Scientist: The target is a Regulator of ribonuclease activity B domain-containing protein from unclassified Asticcacaulis.

Target sequence: MMKTIAVTAVLALACGLPAYAQDKAAPSASEALFADMKAHAPWDTSGDLLWTFYFVGPDKADLQAVASLLAAKGYTVVDIRLQDNADKAAPALLQLQVEKVEHLTPAKLDAREQELYTLAEGHGEVLYDGMDVGPAQ

Starting nanobody, numbered sequentially: QVQLQESGGGLVQAGGSLRLSCAASAAISIFRYVGWYRQAPGKERAAAAAARGPRRTYAADSVKGRFTISRDNAKNTVYLQMNSLKPEDTAVYYCAARPYYSREFDYWGQGTQVTVSS

Folding the sequences together gives this model.
Amino acid sequence: MMKTIAVTAVLALACGLPAYAQDKAAPSASEALFADMKAHAPWDTSGDLLWTFYFVGPDKADLQAVASLLAAKGYTVVDIRLQDNADKAAPALLQLQVEKVEHLTPAKLDAREQELYTLAEGHGEVLYDGMDVGPAQ
Amino acid sequence: QVQLQESGGGLVQAGGSLRLSCAASAAISIFRYVGWYRQAPGKERAAAAAARGPRRTYAADSVKGRFTISRDNAKNTVYLQMNSLKPEDTAVYYCAARPYYSREFDYWGQGTQVTVSS
Repeated sequence: MMKTIAVTAVLALACGLPAYAQDKAAPSASEALFADMKAHAPWDTSGDLLWTFYFVGPDKADLQAVASLLAAKGYTVVDIRLQDNADKAAPALLQLQVEKVEHLTPAKLDAREQELYTLAEGHGEVLYDGMDVGPAQ
Repeated sequence: QVQLQESGGGLVQAGGSLRLSCAASAAISIFRYVGWYRQAPGKERAAAAAARGPRRTYAADSVKGRFTISRDNAKNTVYLQMNSLKPEDTAVYYCAARPYYSREFDYWGQGTQVTVSS
């Protein structure tokens, strides 16, 4: 049974080379973010961090519904305000900002973002518009 | 320490096309925002097109339908495809990006000149 992973070495010690197991997959987007943040963020990235999540949409009532569900799950609702767009000709959208202090891993962040995409899809024209991360204090 | 380098600018006749590239020294996936601003002589710098997160893009009304932003994550590069160029598109084009962990500032490239002649 091969595995993934067994490769016969060419030299006299051929049994130790699992060529097919040596492929280094590119890091996921979340893995790349965590690695880059650890290397370059100007603040301590260990432990609990302040995770901020954004939702946008044209209807305040839809954003308020999302905010209420997130508050019930322990998020802090910061505000709903007009999104600062670079091009004033673009449609005006409202932005909901929520935040939570927690320790996430790349896998937990991926799962969290999938939950937030799904939540937004259940509320009219609301879109999950990404996150920011900063120090807990 | 993130560096952005634009390329692809130049002189082109009206109606022509150019593709600008913005090569990043970090994975594109670390940016909450990456986009293109432009500044014509005597004008304020204004957004032309941007990508927000992995799914959303937008473009200014003056370039909508003509400019398209795209990503190549394998090459850590963001592109601006500019079609149907007009003399009023003449400007220095800047790539700008904000990592998800940088709340207070964007990284900026040096700019690349696009000149559209009639």

Colleague: Every structure and outcome here is predicted, not measured.

Scientist: Is the binder likely to gain or lose affinity with p.Arg32Gln, p.Tyr58His and p.Arg103Asn?

Colleague: Likely to lose a lot. In the baseline, CDR1 Arg32 forms a salt bridge with target Asp132, CDR3 Arg103 lies against that aspartate, and CDR2 Tyr58 grazes target Ala86. Removing two positive charges there may hurt, but the variant has no reliable pose.

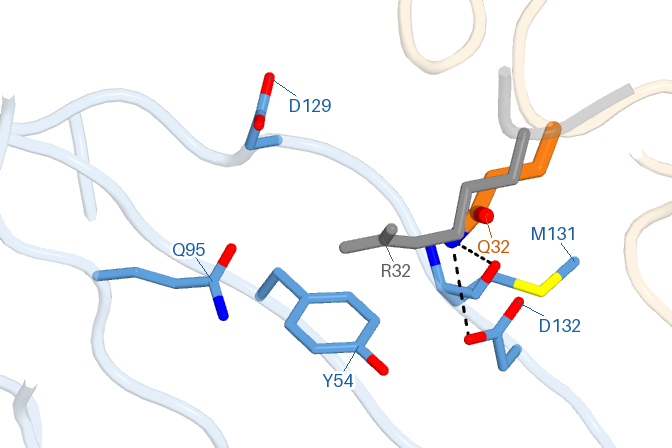
Binder p.Arg32Gln near target Tyr54 and Asp132, with the old side chain gray, the new orange and target residues blue. These views use one predicted model apiece and draw its polar contacts as dashes; the text follows the consensus of the predictions, so the two can differ.

Scientist: Gain, loss or no change from p.Tyr101Arg?

Colleague: A large predicted loss. CDR3 Tyr101 nestles among target Leu33, Met37, His40, Ala41 and Trp43 and hydrogen-bonds to Asp36. Arginine's placement is uncertain, but a flexible, charged chain probably suits this largely nonpolar patch poorly.

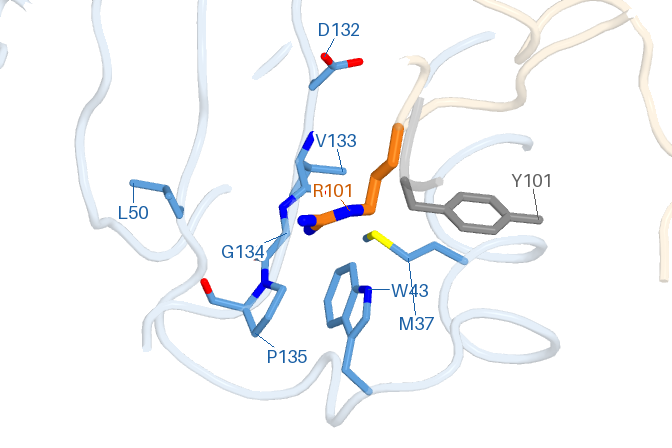
Binder p.Tyr101Arg overlaid on the earlier pose, near target Met37 and Trp43.

Scientist: Would p.Ile28Leu, p.Ile30Leu, p.Ser102Pro and p.Glu104Asp be a step backward?

Colleague: Yes, predicted binding worsens. Only CDR1 Ile30 has steady contacts, with target Leu33 and Asp36. Proline might constrain CDR3, but without a dependable pose the cause stays unclear.

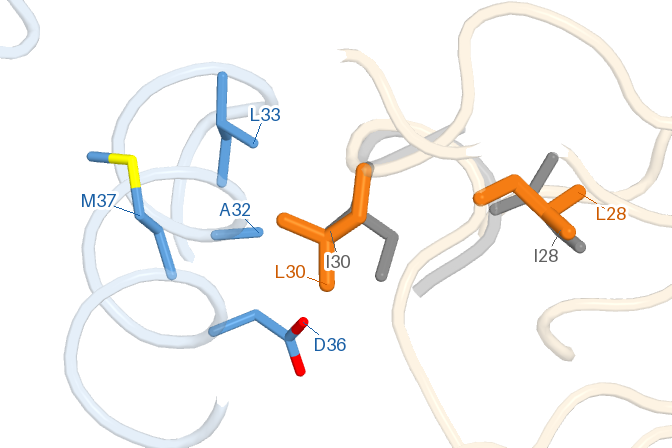
Binder p.Ile30Leu and p.Ile28Leu overlaid on the earlier pose, near target Leu33 and Asp36.

Scientist: Can I order p.Ala26Tyr, p.Ser29Ile and p.Arg52Tyr without worrying about losing binding?

Colleague: No, binding likely drops sharply. Ala26 and Ser29 sit by the target's helix at Asp36 and Ala29, while CDR2 Arg52 pairs with target Asp129. Added bulk or lost charge could matter, though the variant cannot be placed confidently.

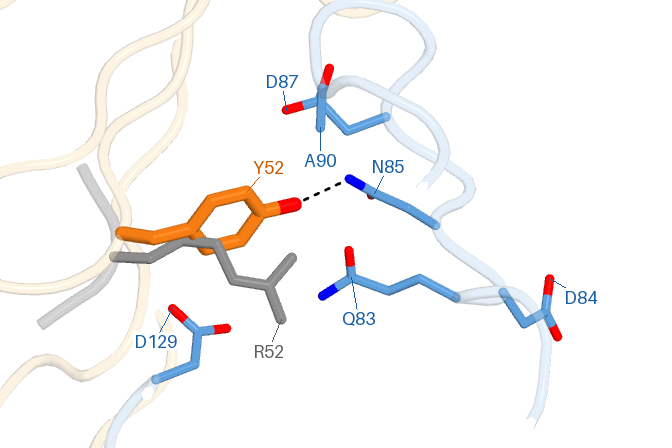
Binder p.Arg52Tyr near target Gln83 and Asp129.

Scientist: Does binding rise after p.Arg52Gly, p.Tyr58Arg and p.Tyr100Phe?

Colleague: No, it is predicted to fall. CDR3 Phe100 keeps tyrosine's contacts with target Leu33 and Met131 and its backbone bond to Val133. Gly52 and Arg58 make no lasting contact, so Arg52's salt bridge goes. The binder shifts, pairing Arg98 with target Asp132 but drawing Ile30 and Tyr101 off target Leu33.

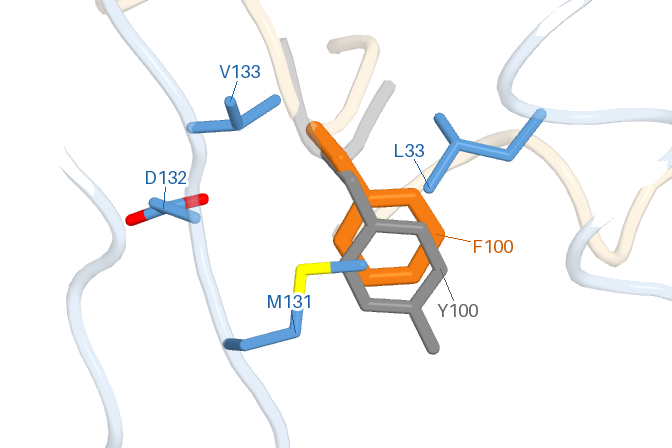
Binder p.Tyr100Phe near target Leu33, Met131 and Val133.

Scientist: Do p.Ile30Leu, p.Arg56Tyr, p.Pro99Thr and p.Tyr100Phe leave binding better or worse than the baseline?

Colleague: Much worse, as modelled, with no trustworthy pose. The variant gives up CDR2 Arg56's salt bridge to target Asp129, and replacing Pro99 may loosen CDR3. The four effects cannot be separated.

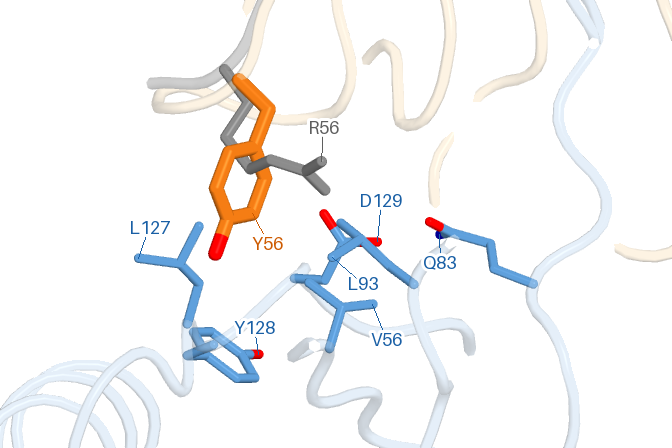
Binder p.Arg56Tyr overlaid on the earlier pose, near target Gln83 and Asp129.

Scientist: Are p.Ser29Leu, p.Ala59Arg and p.Arg103His likely to gain or lose affinity?

Colleague: Likely to lose it. Arg103 hydrogen-bonds to target Thr52 beside Asp132, and shorter, mostly neutral histidine may not substitute. Ser29 and Ala59, near target Ala29 and Asp87, also grow, and the resulting pose is uncertain.

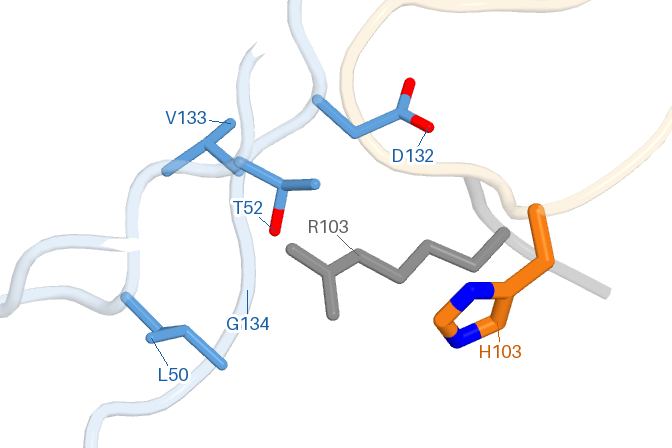
Binder p.Arg103His near target Thr52 and Asp132.

Scientist: Gain, loss or no change from p.Arg55Tyr?

Colleague: A large computed loss. CDR2 Arg55 rests against target Tyr117, and the variant has no convincing pose. That contact explains little, though a flexible, positive chain may suit this acidic target better than a ring.

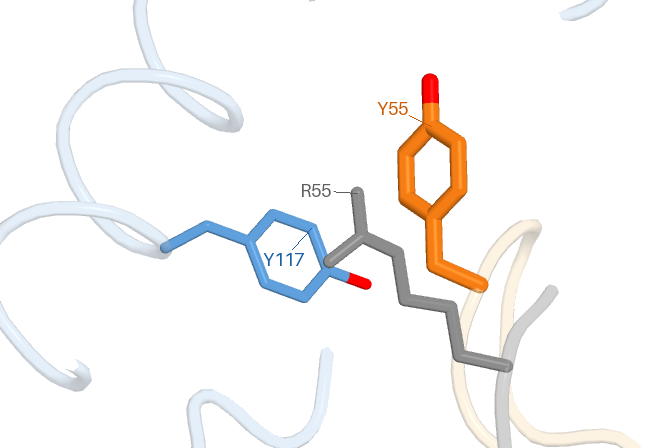
Binder p.Arg55Tyr near target Tyr117.

Scientist: Would p.Ile30Leu, p.Tyr100Ile, p.Phe105Leu and p.Asp106Asn be a step backward?

Colleague: No, a predicted step forward, and this becomes the baseline. Ile100 keeps tyrosine's contacts and adds packing against target Val133, plausibly a good fit for a branched hydrophobic chain. Leu30 keeps target Leu33 but loses Asp36, while positions 105 and 106 make no steady contact. Binder Arg98 gains a salt bridge to target Asp132, as Arg52 loses its own to Asp129. No single edit can take the credit.

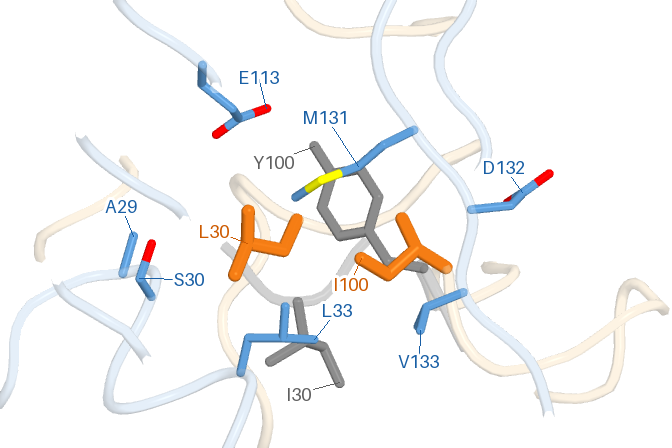
Binder p.Tyr100Ile and p.Ile30Leu near target Leu33, Met131 and Val133.

Scientist: Can I order p.Leu30Asp, p.Pro54Ser, p.Arg55Lys and p.Arg56Phe without risking binding?

Colleague: No, expect a steep drop. Aspartate puts charge where Leu30 meets nonpolar target Leu33. Pro54 and Arg56 both contact target Asp129, and phenylalanine cannot keep the salt bridge. These are only suspects, since the pose is unresolved.

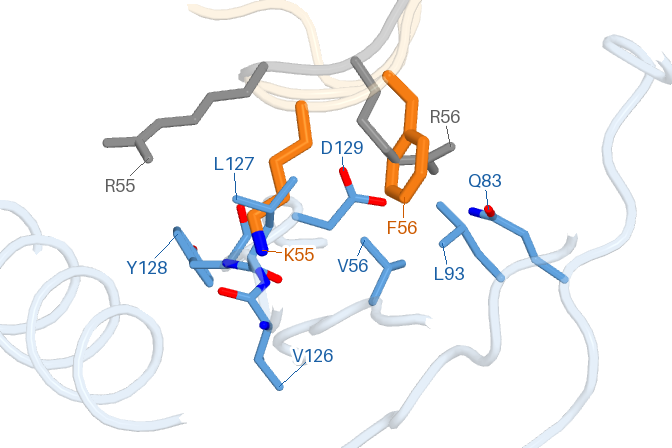
Binder p.Arg56Phe and p.Arg55Lys overlaid on the earlier pose, near target Leu127 and Asp129.

Scientist: Does binding rise after p.Tyr58Val?

Colleague: Yes, it is predicted to rise, and we carry the edit forward. Tyr58 lies against target Ala86 and Asp87, whereas Val58 meets Ala90, and binder Leu30 now reaches target Met37. A compact side chain may let the binder settle more comfortably beside that loop.

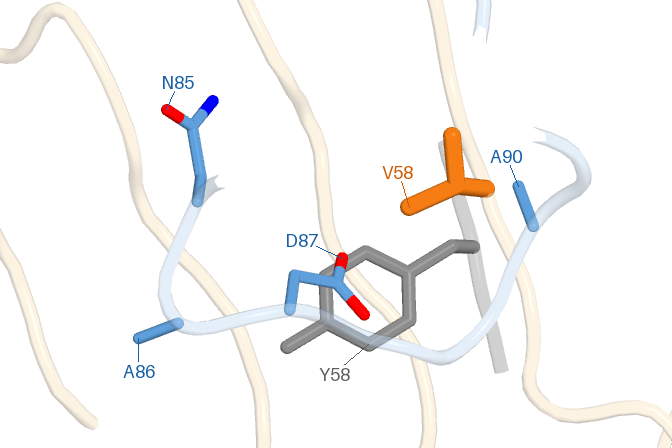
Binder p.Tyr58Val near target Ala86, Asp87 and Ala90.

Scientist: Does p.Arg98Tyr leave binding better or worse?

Colleague: Far worse, by prediction. CDR3 Arg98 pairs with target Asp132, while tyrosine finds no steady partner. As this is the only edit, that salt bridge looks important.

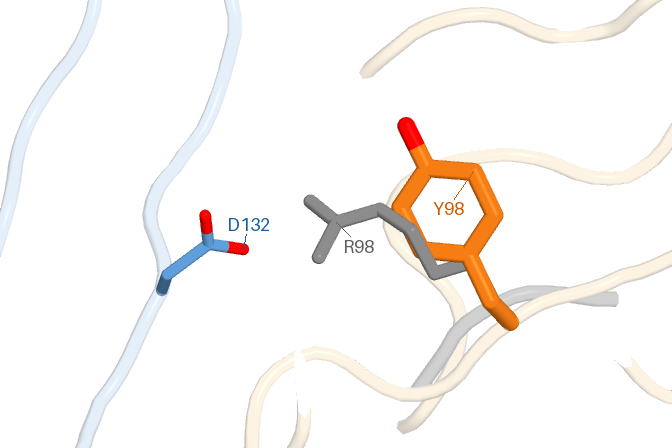
Binder p.Arg98Tyr near target Asp132.

Scientist: Are p.Leu30Phe, p.Arg32Lys, p.Arg52Asn and p.Arg98Ser likely to gain or lose affinity?

Colleague: Likely to lose heavily, and no clear pose emerges. In this baseline, Arg32, Arg52 and Arg98 pair with target Asp129, Asp87 and Asp132 respectively. Only Lys32 retains a charge, so weaker electrostatic attraction is a plausible cause.

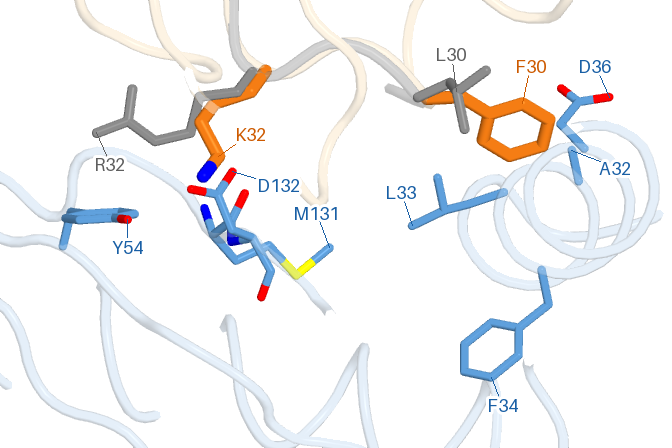
Binder p.Arg32Lys and p.Leu30Phe overlaid on the earlier pose, near target Leu33, Tyr54 and Asp132.

Scientist: Gain, loss or no change from p.Leu30Tyr, p.Arg56Ile and p.Tyr101Trp?

Colleague: A predicted gain, giving a new baseline with a shifted pose. Tyr30 keeps target Leu33 and trades Asp36 and Met37 for Ala29, Ser30 and Met131. Trp101 stays by target His40 through Trp43, adding Met37 and a hydrogen bond to Asp36. Ile56 gives up the salt bridge with target Asp129 to lie against Gln83 and Leu93, while binder Arg55 picks up target Val56, Leu127 and a backbone bond to Asp129. Broader nonpolar packing may outweigh the lost charge.

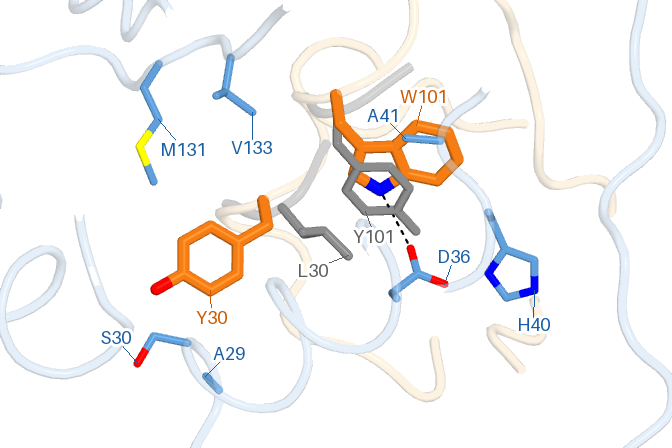
Binder p.Tyr101Trp and p.Leu30Tyr near target Ala29, Asp36, His40 and Met131, with the old binder overlaid on the new pose.

Scientist: Would p.Ala27Leu, p.Pro54Asp, p.Arg55Lys and p.Ile56Val be a step backward?

Colleague: No, the prediction is more like standing still, so the baseline stays. Lys55 preserves arginine's contacts, and Leu27 gains target Ala32, Leu33 and Asp36. Asp54 makes a backbone bond to target Asp129 but brings like charges together, and Val56 only brushes target Gln83 and Leu93. These effects may cancel.

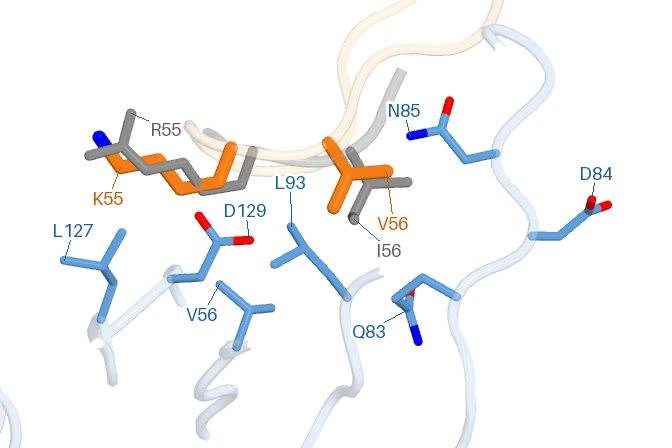
Binder p.Arg55Lys and p.Ile56Val near target Val56, Leu93 and Leu127.

Scientist: Can I order p.Ile100Asn, p.Trp101Phe, p.Glu104Met and p.Asn106Leu without risking binding?

Colleague: No, binding likely plummets. Asn100 puts a polar group where isoleucine meets target Leu33, Met131 and Val133, and phenylalanine lacks tryptophan's hydrogen-bond donor for target Asp36. The other two positions lack steady contacts. With the pose uncertain, this remains inference.

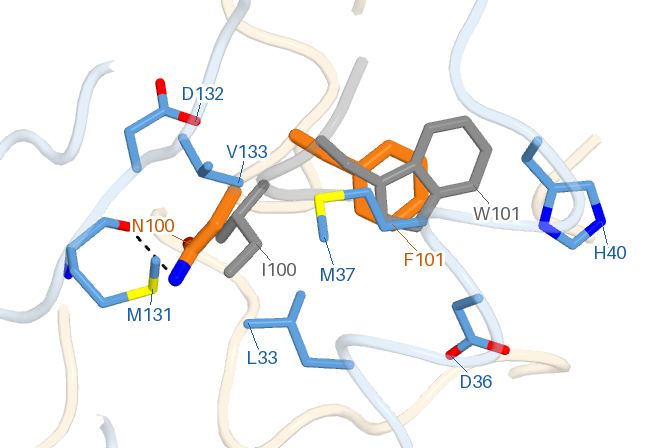
Binder p.Trp101Phe and p.Ile100Asn near target Leu33, Asp36 and Val133.

Scientist: Does binding rise after p.Arg32Met, p.Val58Lys, p.Glu104Asp and p.Leu105Tyr?

Colleague: No, modelled binding falls a long way. Arg32 lies against target Tyr54 and Asp132 and hydrogen-bonds to Gln95 and the Asp129 backbone, bonds methionine cannot replace. None of the new residues holds a contact, and the binder shifts, shedding CDR2 contacts too.

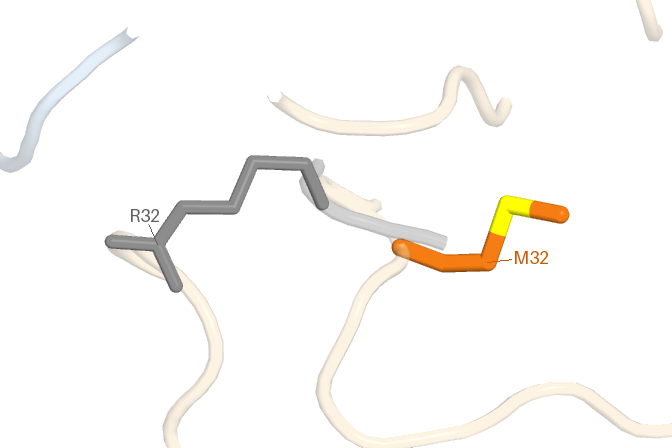
Binder p.Arg32Met, with the old binder overlaid on the new pose and no target residue close enough to draw.

Scientist: Do p.Arg32Tyr, p.Arg55Met and p.Tyr107Asn leave binding better or worse?

Colleague: Much worse, as computed. Tyr32 loses arginine's network and merely skims target Asp36, Met55 keeps only target Val56, and Asn107 drops Tyr107's hydrogen bond to target Asp36. The pose moves, pulling binder Tyr30 off target Leu33 and Met131.

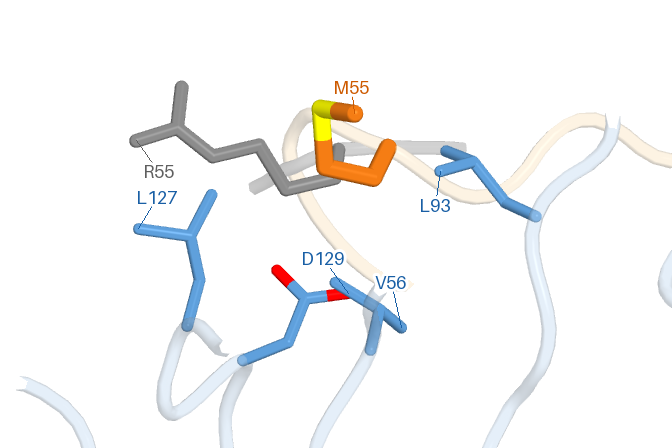
Binder p.Arg55Met near target Val56, Leu127 and Asp129.

Scientist: Which design comes out best overall?

Colleague: The one carrying p.Ile30Tyr, p.Arg56Ile, p.Tyr58Val, p.Tyr100Ile, p.Tyr101Trp, p.Phe105Leu and p.Asp106Asn. Its predicted binding is far better than the start's, with a confidently modelled interface.

Its sequence: QVQLQESGGGLVQAGGSLRLSCAASAAISYFRYVGWYRQAPGKERAAAAAARGPRITVAADSVKGRFTISRDNAKNTVYLQMNSLKPEDTAVYYCAARPIWSRELNYWGQGTQVTVSS

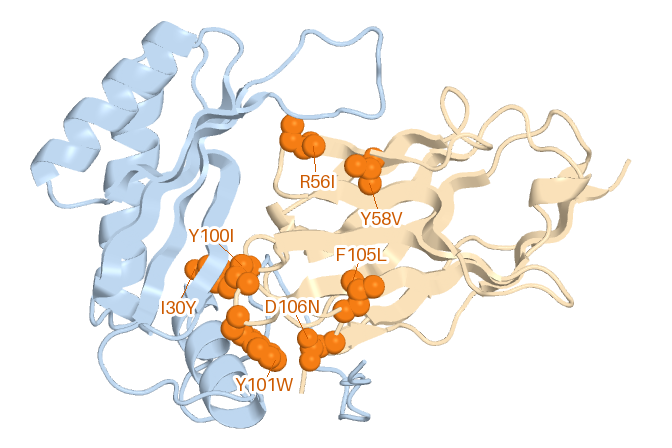
The final complex, target pale blue and binder pale orange, with side chains that differ from the start as orange spheres.

Scientist: What does this target want from a binder?

Colleague: The predictions favor nonpolar packing alongside well-placed positive charges. Binder Tyr30 and Ile100 cover target Leu33 and Met131, with Ile100 also bonding to Val133 through the backbone. Position 101 suits a large aromatic that can hydrogen-bond to target Asp36. In CDR2, they favor isoleucine at 56, against target Leu93, and compact valine at 58.

They also favor Arg98 opposite target Asp132, Arg32 by target Gln95 and Asp129, and a long basic chain at 55, where lysine appears tolerated. Avoid removing those charges, putting arginine at 101 or tyrosine at 55, and probably aspartate at 30 or asparagine at 100. Only the preferences at 55, 58, 98 and 101 have support from single edits, so the rest are more tentative.